# Reading an antibody interface on TonB

The target was the energy transducer TonB from Prosthecochloris, possibly a single domain of it. TonB proteins couple inner-membrane energy to nutrient uptake across the bacterial outer membrane.

Target sequence: MEHQKYYPRMAKRLSHEGVVHLKLVIAANGSIAELKLLMSSGYSSLDNAALEAVKKAAPFPDPQGYDRKDIALTIPLSYSLY

Starting antibody Fv: VH: EVQLQESGPSLVKPSQTLSLTCSVTGDGFNSGNWSWIRKFPGNKLEYMGYIGNKGYKGYHPSLKSRISITRDTSKNQHYLQLSSVTTEDTATYYCANLNRGYWGEGTLVTVSA VL: DIVLTQSPATLSVTPGDSVSLSCRASQSVRRLLHWYQQKSHESPRLLIKYASRLESGIPSRFSGSGSGTDFTLSINSVETEDFGMYFCQQPYTPISTFGGGTKLEIK

The site combined strand residues G18, V19, H21, L37 to M39, T74, P76 and S78 with loop residues E17, S40 to Y43, L81 and Y82. Binder residues carry H: (heavy chain) or L: (light chain), and target residues have no prefix. Numbering is sequential along each chain rather than by an antibody scheme.

All structures and binding outcomes here were computed, and none was measured. Each round added mutations to the template, the best design so far, and was compared with it.

## Round 1

Introducing H:N33E + L:Y92S was predicted to lower binding sharply. In CDR-H1, H:N33 had packed against M39 and hydrogen-bonded to the S40 backbone. In CDR-L3, L:Y92 had rested on P76 while its backbone bonded to H21. The variant had no reliable pose. Glutamate cannot donate hydrogen bonds as asparagine does, and serine offers little packing surface, so either could have contributed.

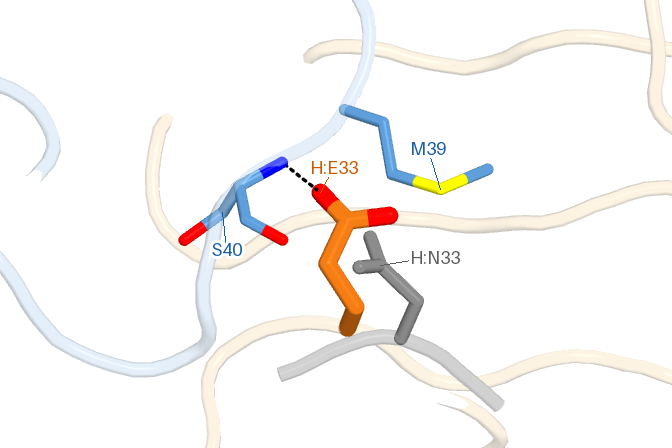
H:N33E near M39 and S40, with the old side chain gray, the new one orange and target residues blue. Here and below, any dashes link polar atoms that lie close in one sampled model; the discussion ignores those that don't recur across predictions.

## Round 2

For L:R30S + L:Y92L, predicted binding was much lower, and no pose was dependable. L:R30, in CDR-L1, had formed a salt bridge with E2 and a hydrogen bond to the P76 backbone. Serine has neither the charge nor the reach, while leucine removed the ring beside P76.

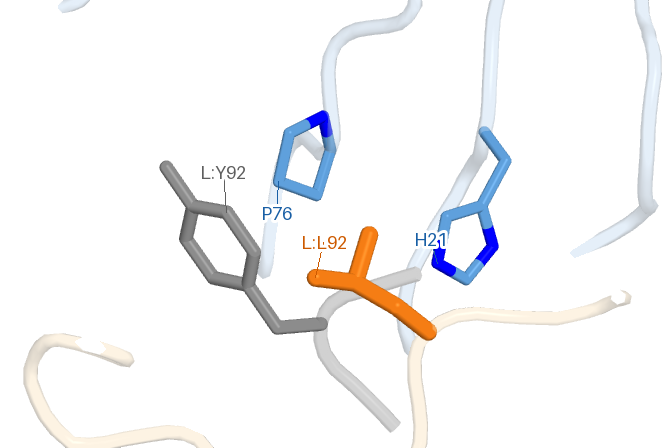
L:Y92L laid onto the earlier pose, with H21 and P76.

## Round 3

The modelled verdict on H:Y50D + L:L32P was greatly worsened binding, with no settled pose. H:Y50, in CDR-H2, had bonded to the L38 backbone and packed against M39, while L:L32, in CDR-L1, had covered V19 and S78. Aspartate probably suited that greasy surface poorly, and proline may have distorted its loop.

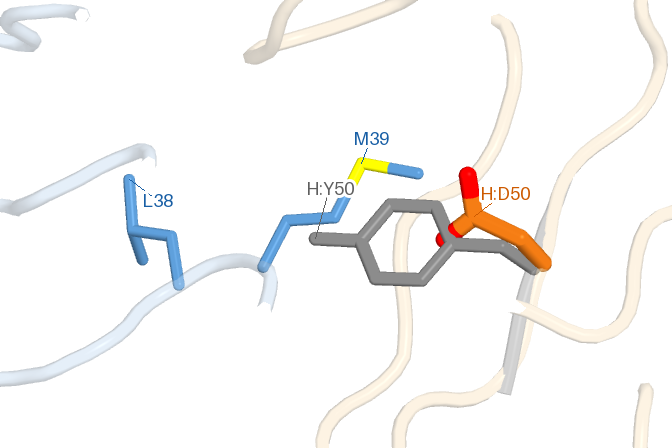
H:Y50D laid onto the earlier pose, with L38 and M39.

## Round 4

Introducing L:T93E + L:P94E was predicted to weaken binding severely. Within CDR-L3, L:T93 had only grazed H21, but L:P94 had packed against H21 and T74. The variant could not be placed reliably. Adjacent carboxylates would be costly to bury, which may explain the loss.

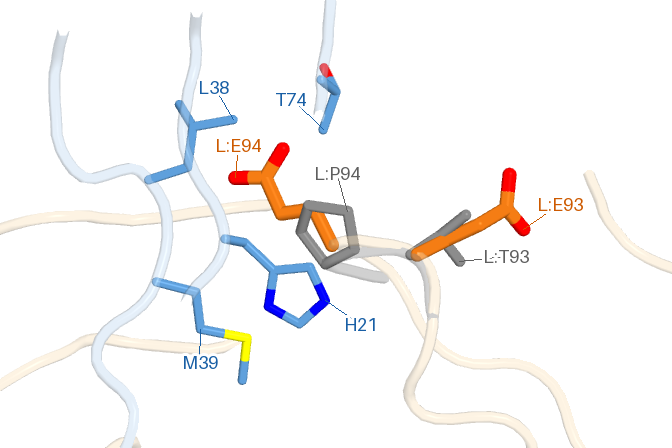
L:T93E + L:P94E laid onto the earlier pose, with H21, L38, M39 and T74.

## Round 5

For H:Y50L + L:Y92Q, computed binding was far lower, with no trustworthy pose. Leucine kept hydrophobic character near M39 but lacked a hydroxyl to offer the L38 backbone. Glutamine replaced the ring on P76 with a flexible polar chain. The two effects could not be separated.

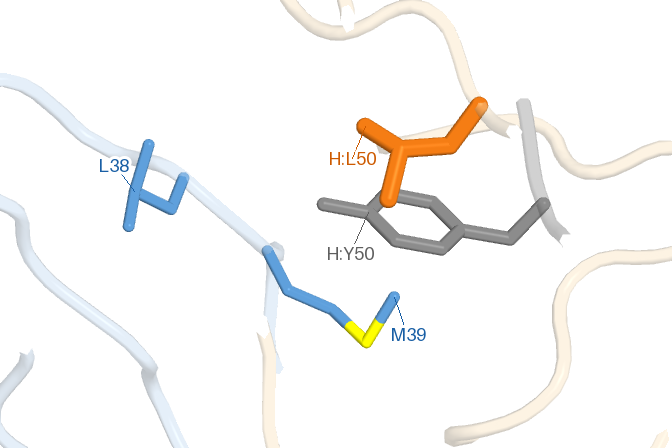
H:Y50L beside L38 and M39.

## Round 6

The prediction for H:N99Y + L:Y92L was much worse binding, and the pose was unresolved. H:N99, in CDR-H3, had hydrogen-bonded to the S41 backbone. A bulky tyrosine may have fitted that loop poorly, although L:Y92L had already accompanied a large loss in round 2.

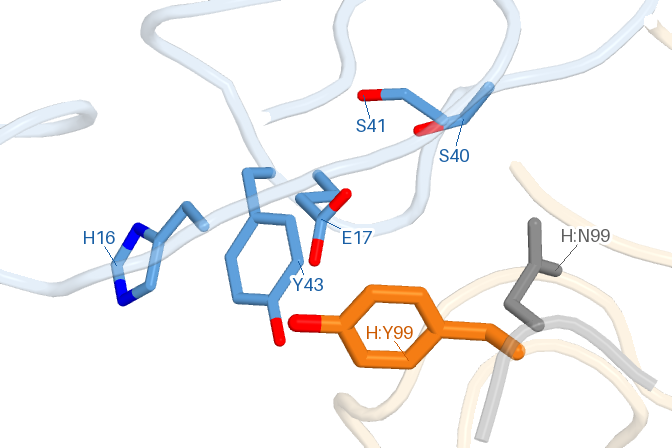
H:N99Y laid onto the earlier pose, with E17, S40, S41 and Y43.

## Round 7

Introducing H:N99Y + L:Y50F was predicted to lower binding. H:Y99 packed against S41, G42 and Y43 but lost the backbone hydrogen bond. In CDR-L2, L:Y50 had touched E17 and S80 and bonded to the G18 backbone, whereas phenylalanine only packed, against G18, V19 and S80. H:Y56 gained contact with K36.

The new packing apparently did not repay the lost hydrogen bonds. Still, H:N99Y retained a pose here, which cast suspicion on L:Y92L in round 6.

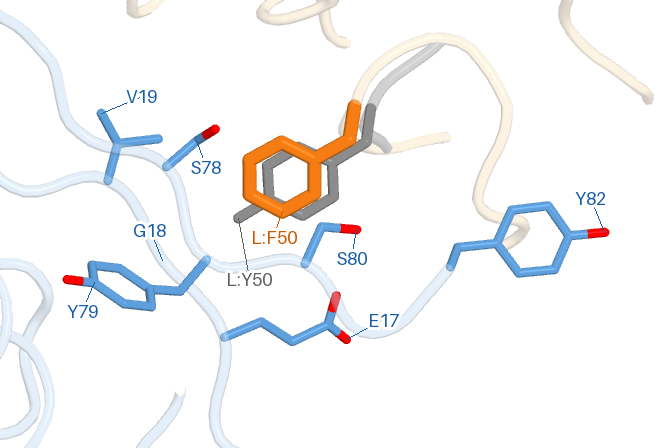
L:Y50F among E17, G18, V19 and S80.

## Round 8

For H:R100W + L:R53K, predicted binding was higher, and this design became the template. In CDR-H3, H:R100 had scarcely reached Y43, whereas tryptophan packed against G42 and Y43 and hydrogen-bonded to Y43. In CDR-L2, L:K53 kept arginine's salt bridge to E17, packed against that residue and bonded to the L81 backbone. L:Y50 also gained contact with V19.

A broad indole can lie close against a glycine and a neighboring ring, while lysine preserved the charge complementary to E17. Either or both may have supplied the gain.

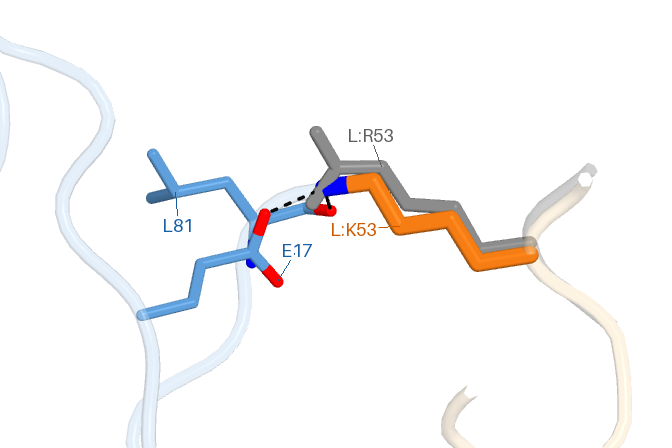
L:R53K with E17 and L81.

## Round 9

The computed verdict on L:Y50F + L:Y92F was greatly worsened binding, with no reliable pose. Only hydroxyls were removed. That of L:Y50 probably supplied its bond to G18, but L:Y92 had bonded to H21 through its backbone and packed on P76, both possible for phenylalanine. The contacts did not fully explain so large a loss.

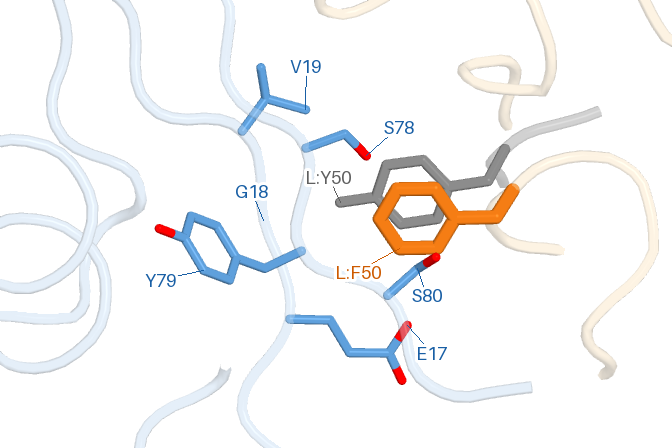
L:Y50F near E17, G18, V19 and S80.

## Round 10

Introducing H:Y50E + H:W100Y was predicted to lower binding sharply. The antibody adopted a different pose. H:E50 bonded to S44 in place of tyrosine's contacts with L38 and M39. Position H:100 left G42 and Y43 to pack against L37 and bond to its backbone. These new contacts belonged to a rearranged complex and apparently compensated poorly for the old ones.

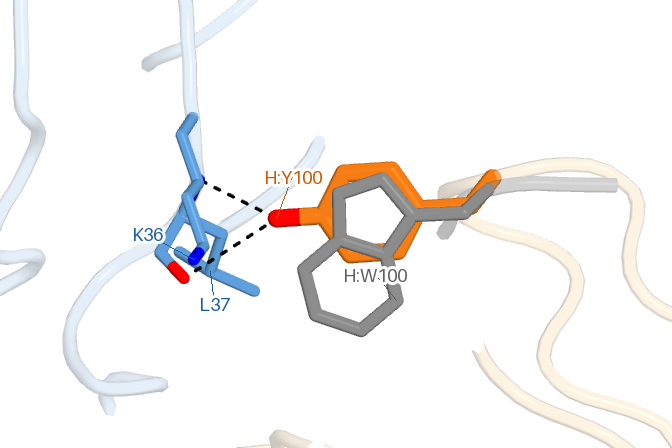
H:W100Y with K36 and L37, the old binder laid onto the new pose.

## Round 11

For H:Y56E + L:P91V, modelled binding was higher, and this design became the template. In CDR-H2, H:Y56 had packed against L37, whereas glutamate only brushed L37, L38 and S40. In CDR-L3, L:V91 kept proline's backbone hydrogen bond to H21. L:Y50 shifted its packing from V19 and S80 to G18.

The contacts did not explain the gain. Valine may have relaxed the loop, or glutamate may have suited the nearby K36, though no salt bridge appeared.

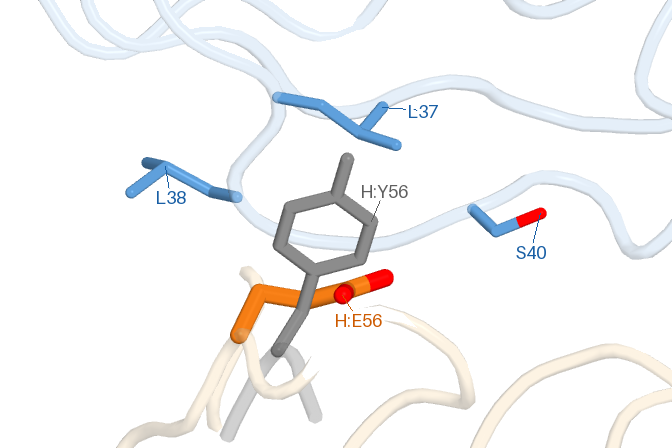
H:Y56E beside L37, L38 and S40.

## Round 12

The predicted verdict on H:N53S + L:E55V was essentially steady binding, and the template was retained. Neither position, in CDR-H2 and CDR-L2 respectively, held a lasting target contact before or after, which probably explains the tolerance.

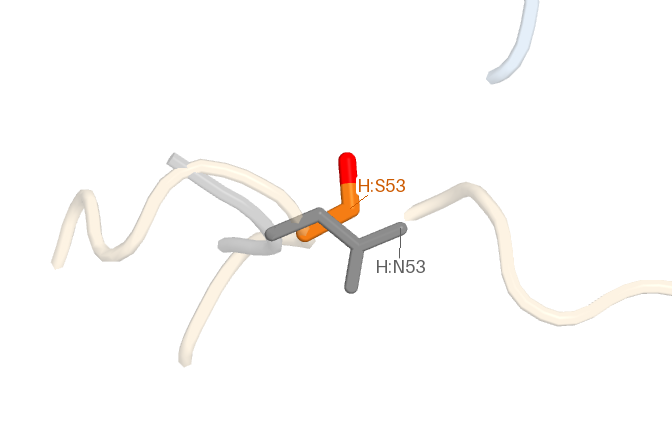
H:N53S, with no target residue close enough to draw.

## Round 13

Introducing L:R31G + L:P94L was predicted to leave binding about intact, so the template stayed. Glycine gave up only the faint contact of L:R31, in CDR-L1, with Y82. Leucine kept proline's packing on H21 and M39 and exchanged T74 for L38, while H:N33 lost its packing on M39. Another nonpolar side chain thus seemed acceptable at L:94.

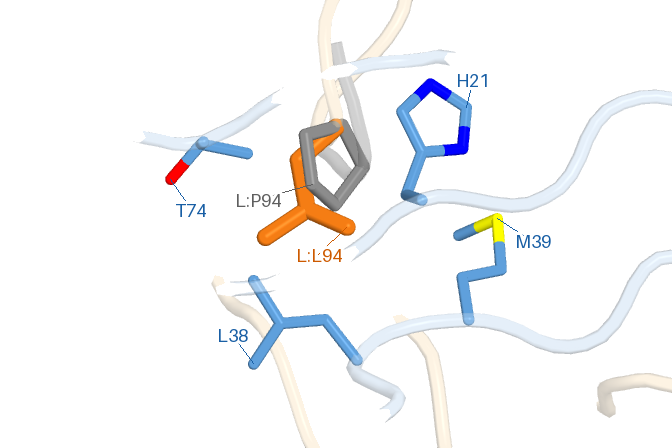
L:P94L among H21, L38, M39 and T74.

## Round 14

For L:K53I + L:P94S, expected binding was far lower. L:K53 had packed against E17 and Y82, with a salt bridge to E17 and a bond to the L81 backbone. Isoleucine merely skimmed E17, S80 and L81. L:S94 kept H21 and M39 but lost T74, and H:W100 regained a hydrogen bond to Y43. Since T74 contact had seemed dispensable in round 13, the missing charge was a plausible cause, though serine's small polar side chain may also have mattered.

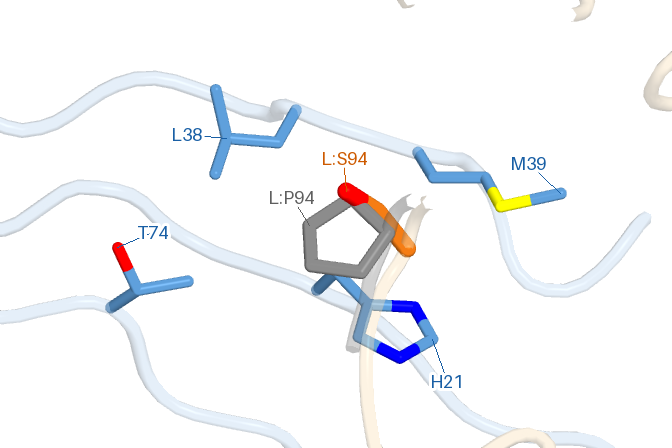
L:P94S among H21, L38, M39 and T74.

## Round 15

The modelled verdict on H:E56K + L:K53R was much worse binding. H:K56 packed against L37, which glutamate had only brushed. L:R53 retained the bonds to E17 and L81 but lost lysine's packing on E17 and Y82.

Elsewhere, L:Y50 regained V19 and S80, and the L:T93 backbone bonded to H21. However, H:S31 lost its bond to the G42 backbone, and H:N33 and H:Y50 lost packing on M39 and L38 respectively. The heavy chain seemed less well seated, perhaps through repulsion between H:K56 and K36.

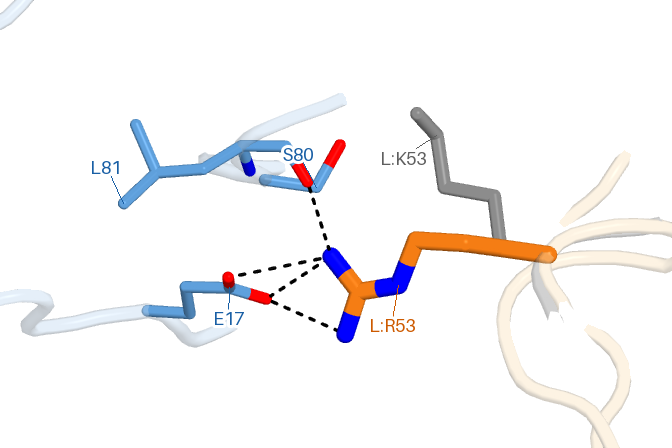
L:K53R with E17, S80 and L81, the old binder laid onto the new pose.

## Round 16

Introducing H:N99M + L:Y50I was predicted to reduce binding greatly. Methionine traded asparagine's bonds to the S40 and S41 backbone for packing on G42 and Y43. L:I50 lost tyrosine's contact with G18 and barely reached V19, S78 and Y82. H:W100 also lost its packing on G42, and L:K53 its packing on E17, suggesting that the mutations disturbed their neighbors.

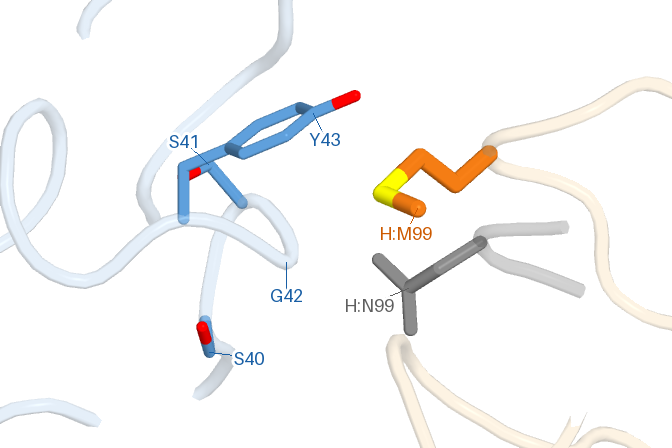
H:N99M beside S40, S41, G42 and Y43.

## Round 17

For H:N99V + L:Y50R, predicted binding was lower. Valine packed against Y43 but lost the bonds to S40 and S41. L:R50 left G18 to pack against E17 and S80, forming a salt bridge with the former and a hydrogen bond with the latter. H:W100 again lost its packing on G42, and L:K53 on E17. Arginine's new bonds may have softened the loss relative to round 16, but H:99 differed too.

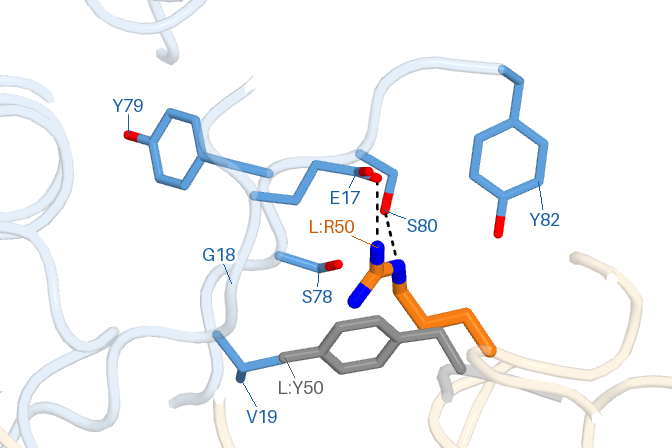
L:Y50R among E17, G18, V19 and S80.

## The resulting design

The best design came from round 11 and carried H:Y56E + H:R100W + L:R53K + L:P91V. It was predicted to bind far better than the starting antibody, with moderate confidence in the modelled interface.

Final sequence: VH: EVQLQESGPSLVKPSQTLSLTCSVTGDGFNSGNWSWIRKFPGNKLEYMGYIGNKGEKGYHPSLKSRISITRDTSKNQHYLQLSSVTTEDTATYYCANLNWGYWGEGTLVTVSA VL: DIVLTQSPATLSVTPGDSVSLSCRASQSVRRLLHWYQQKSHESPRLLIKYASKLESGIPSRFSGSGSGTDFTLSINSVETEDFGMYFCQQVYTPISTFGGGTKLEIK

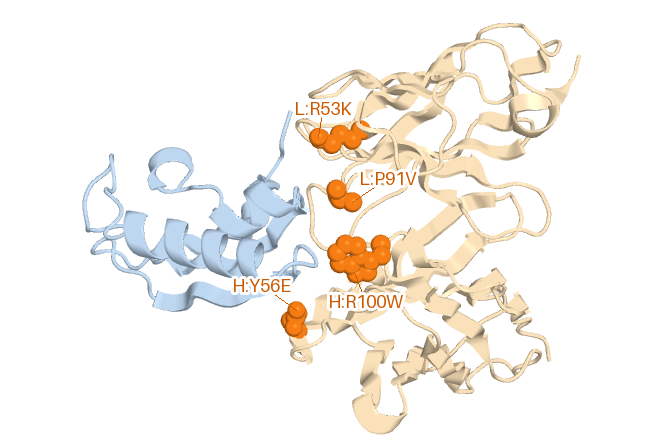
The final complex, with the target pale blue, the binder pale orange and side chains that differ from the start as orange spheres.

## What this target wanted

Every mutation was tested in a pair, so individual preferences remained inferences. On the heavy chain, the predictions favored compact hydrogen-bonding side chains along the S40 to G42 backbone: H:S31, H:N33 and H:N99. They also favored tyrosine at H:50 against L38 and M39, and tryptophan at H:100 over G42 and Y43.

On the light chain, they favored lysine at L:53 for E17 and L81, tyrosine at L:50 beside G18, and tyrosine at L:92 over P76. L:L32 covered V19 and P76, while the backbones of L:V91 and L:Y92 held H21. Nonpolar proline or leucine suited L:94. H:E56 and L:V91 were favored together, for reasons that stayed unclear.

The predictions argued against acidic residues at H:33, H:50 and L:94, against losing the charge at L:53, and against trading the hydrogen bonds of H:N99 for hydrophobic packing. Every variant that replaced H:Y50, L:Y50 or L:Y92 was predicted to bind worse, even when an aromatic ring was kept.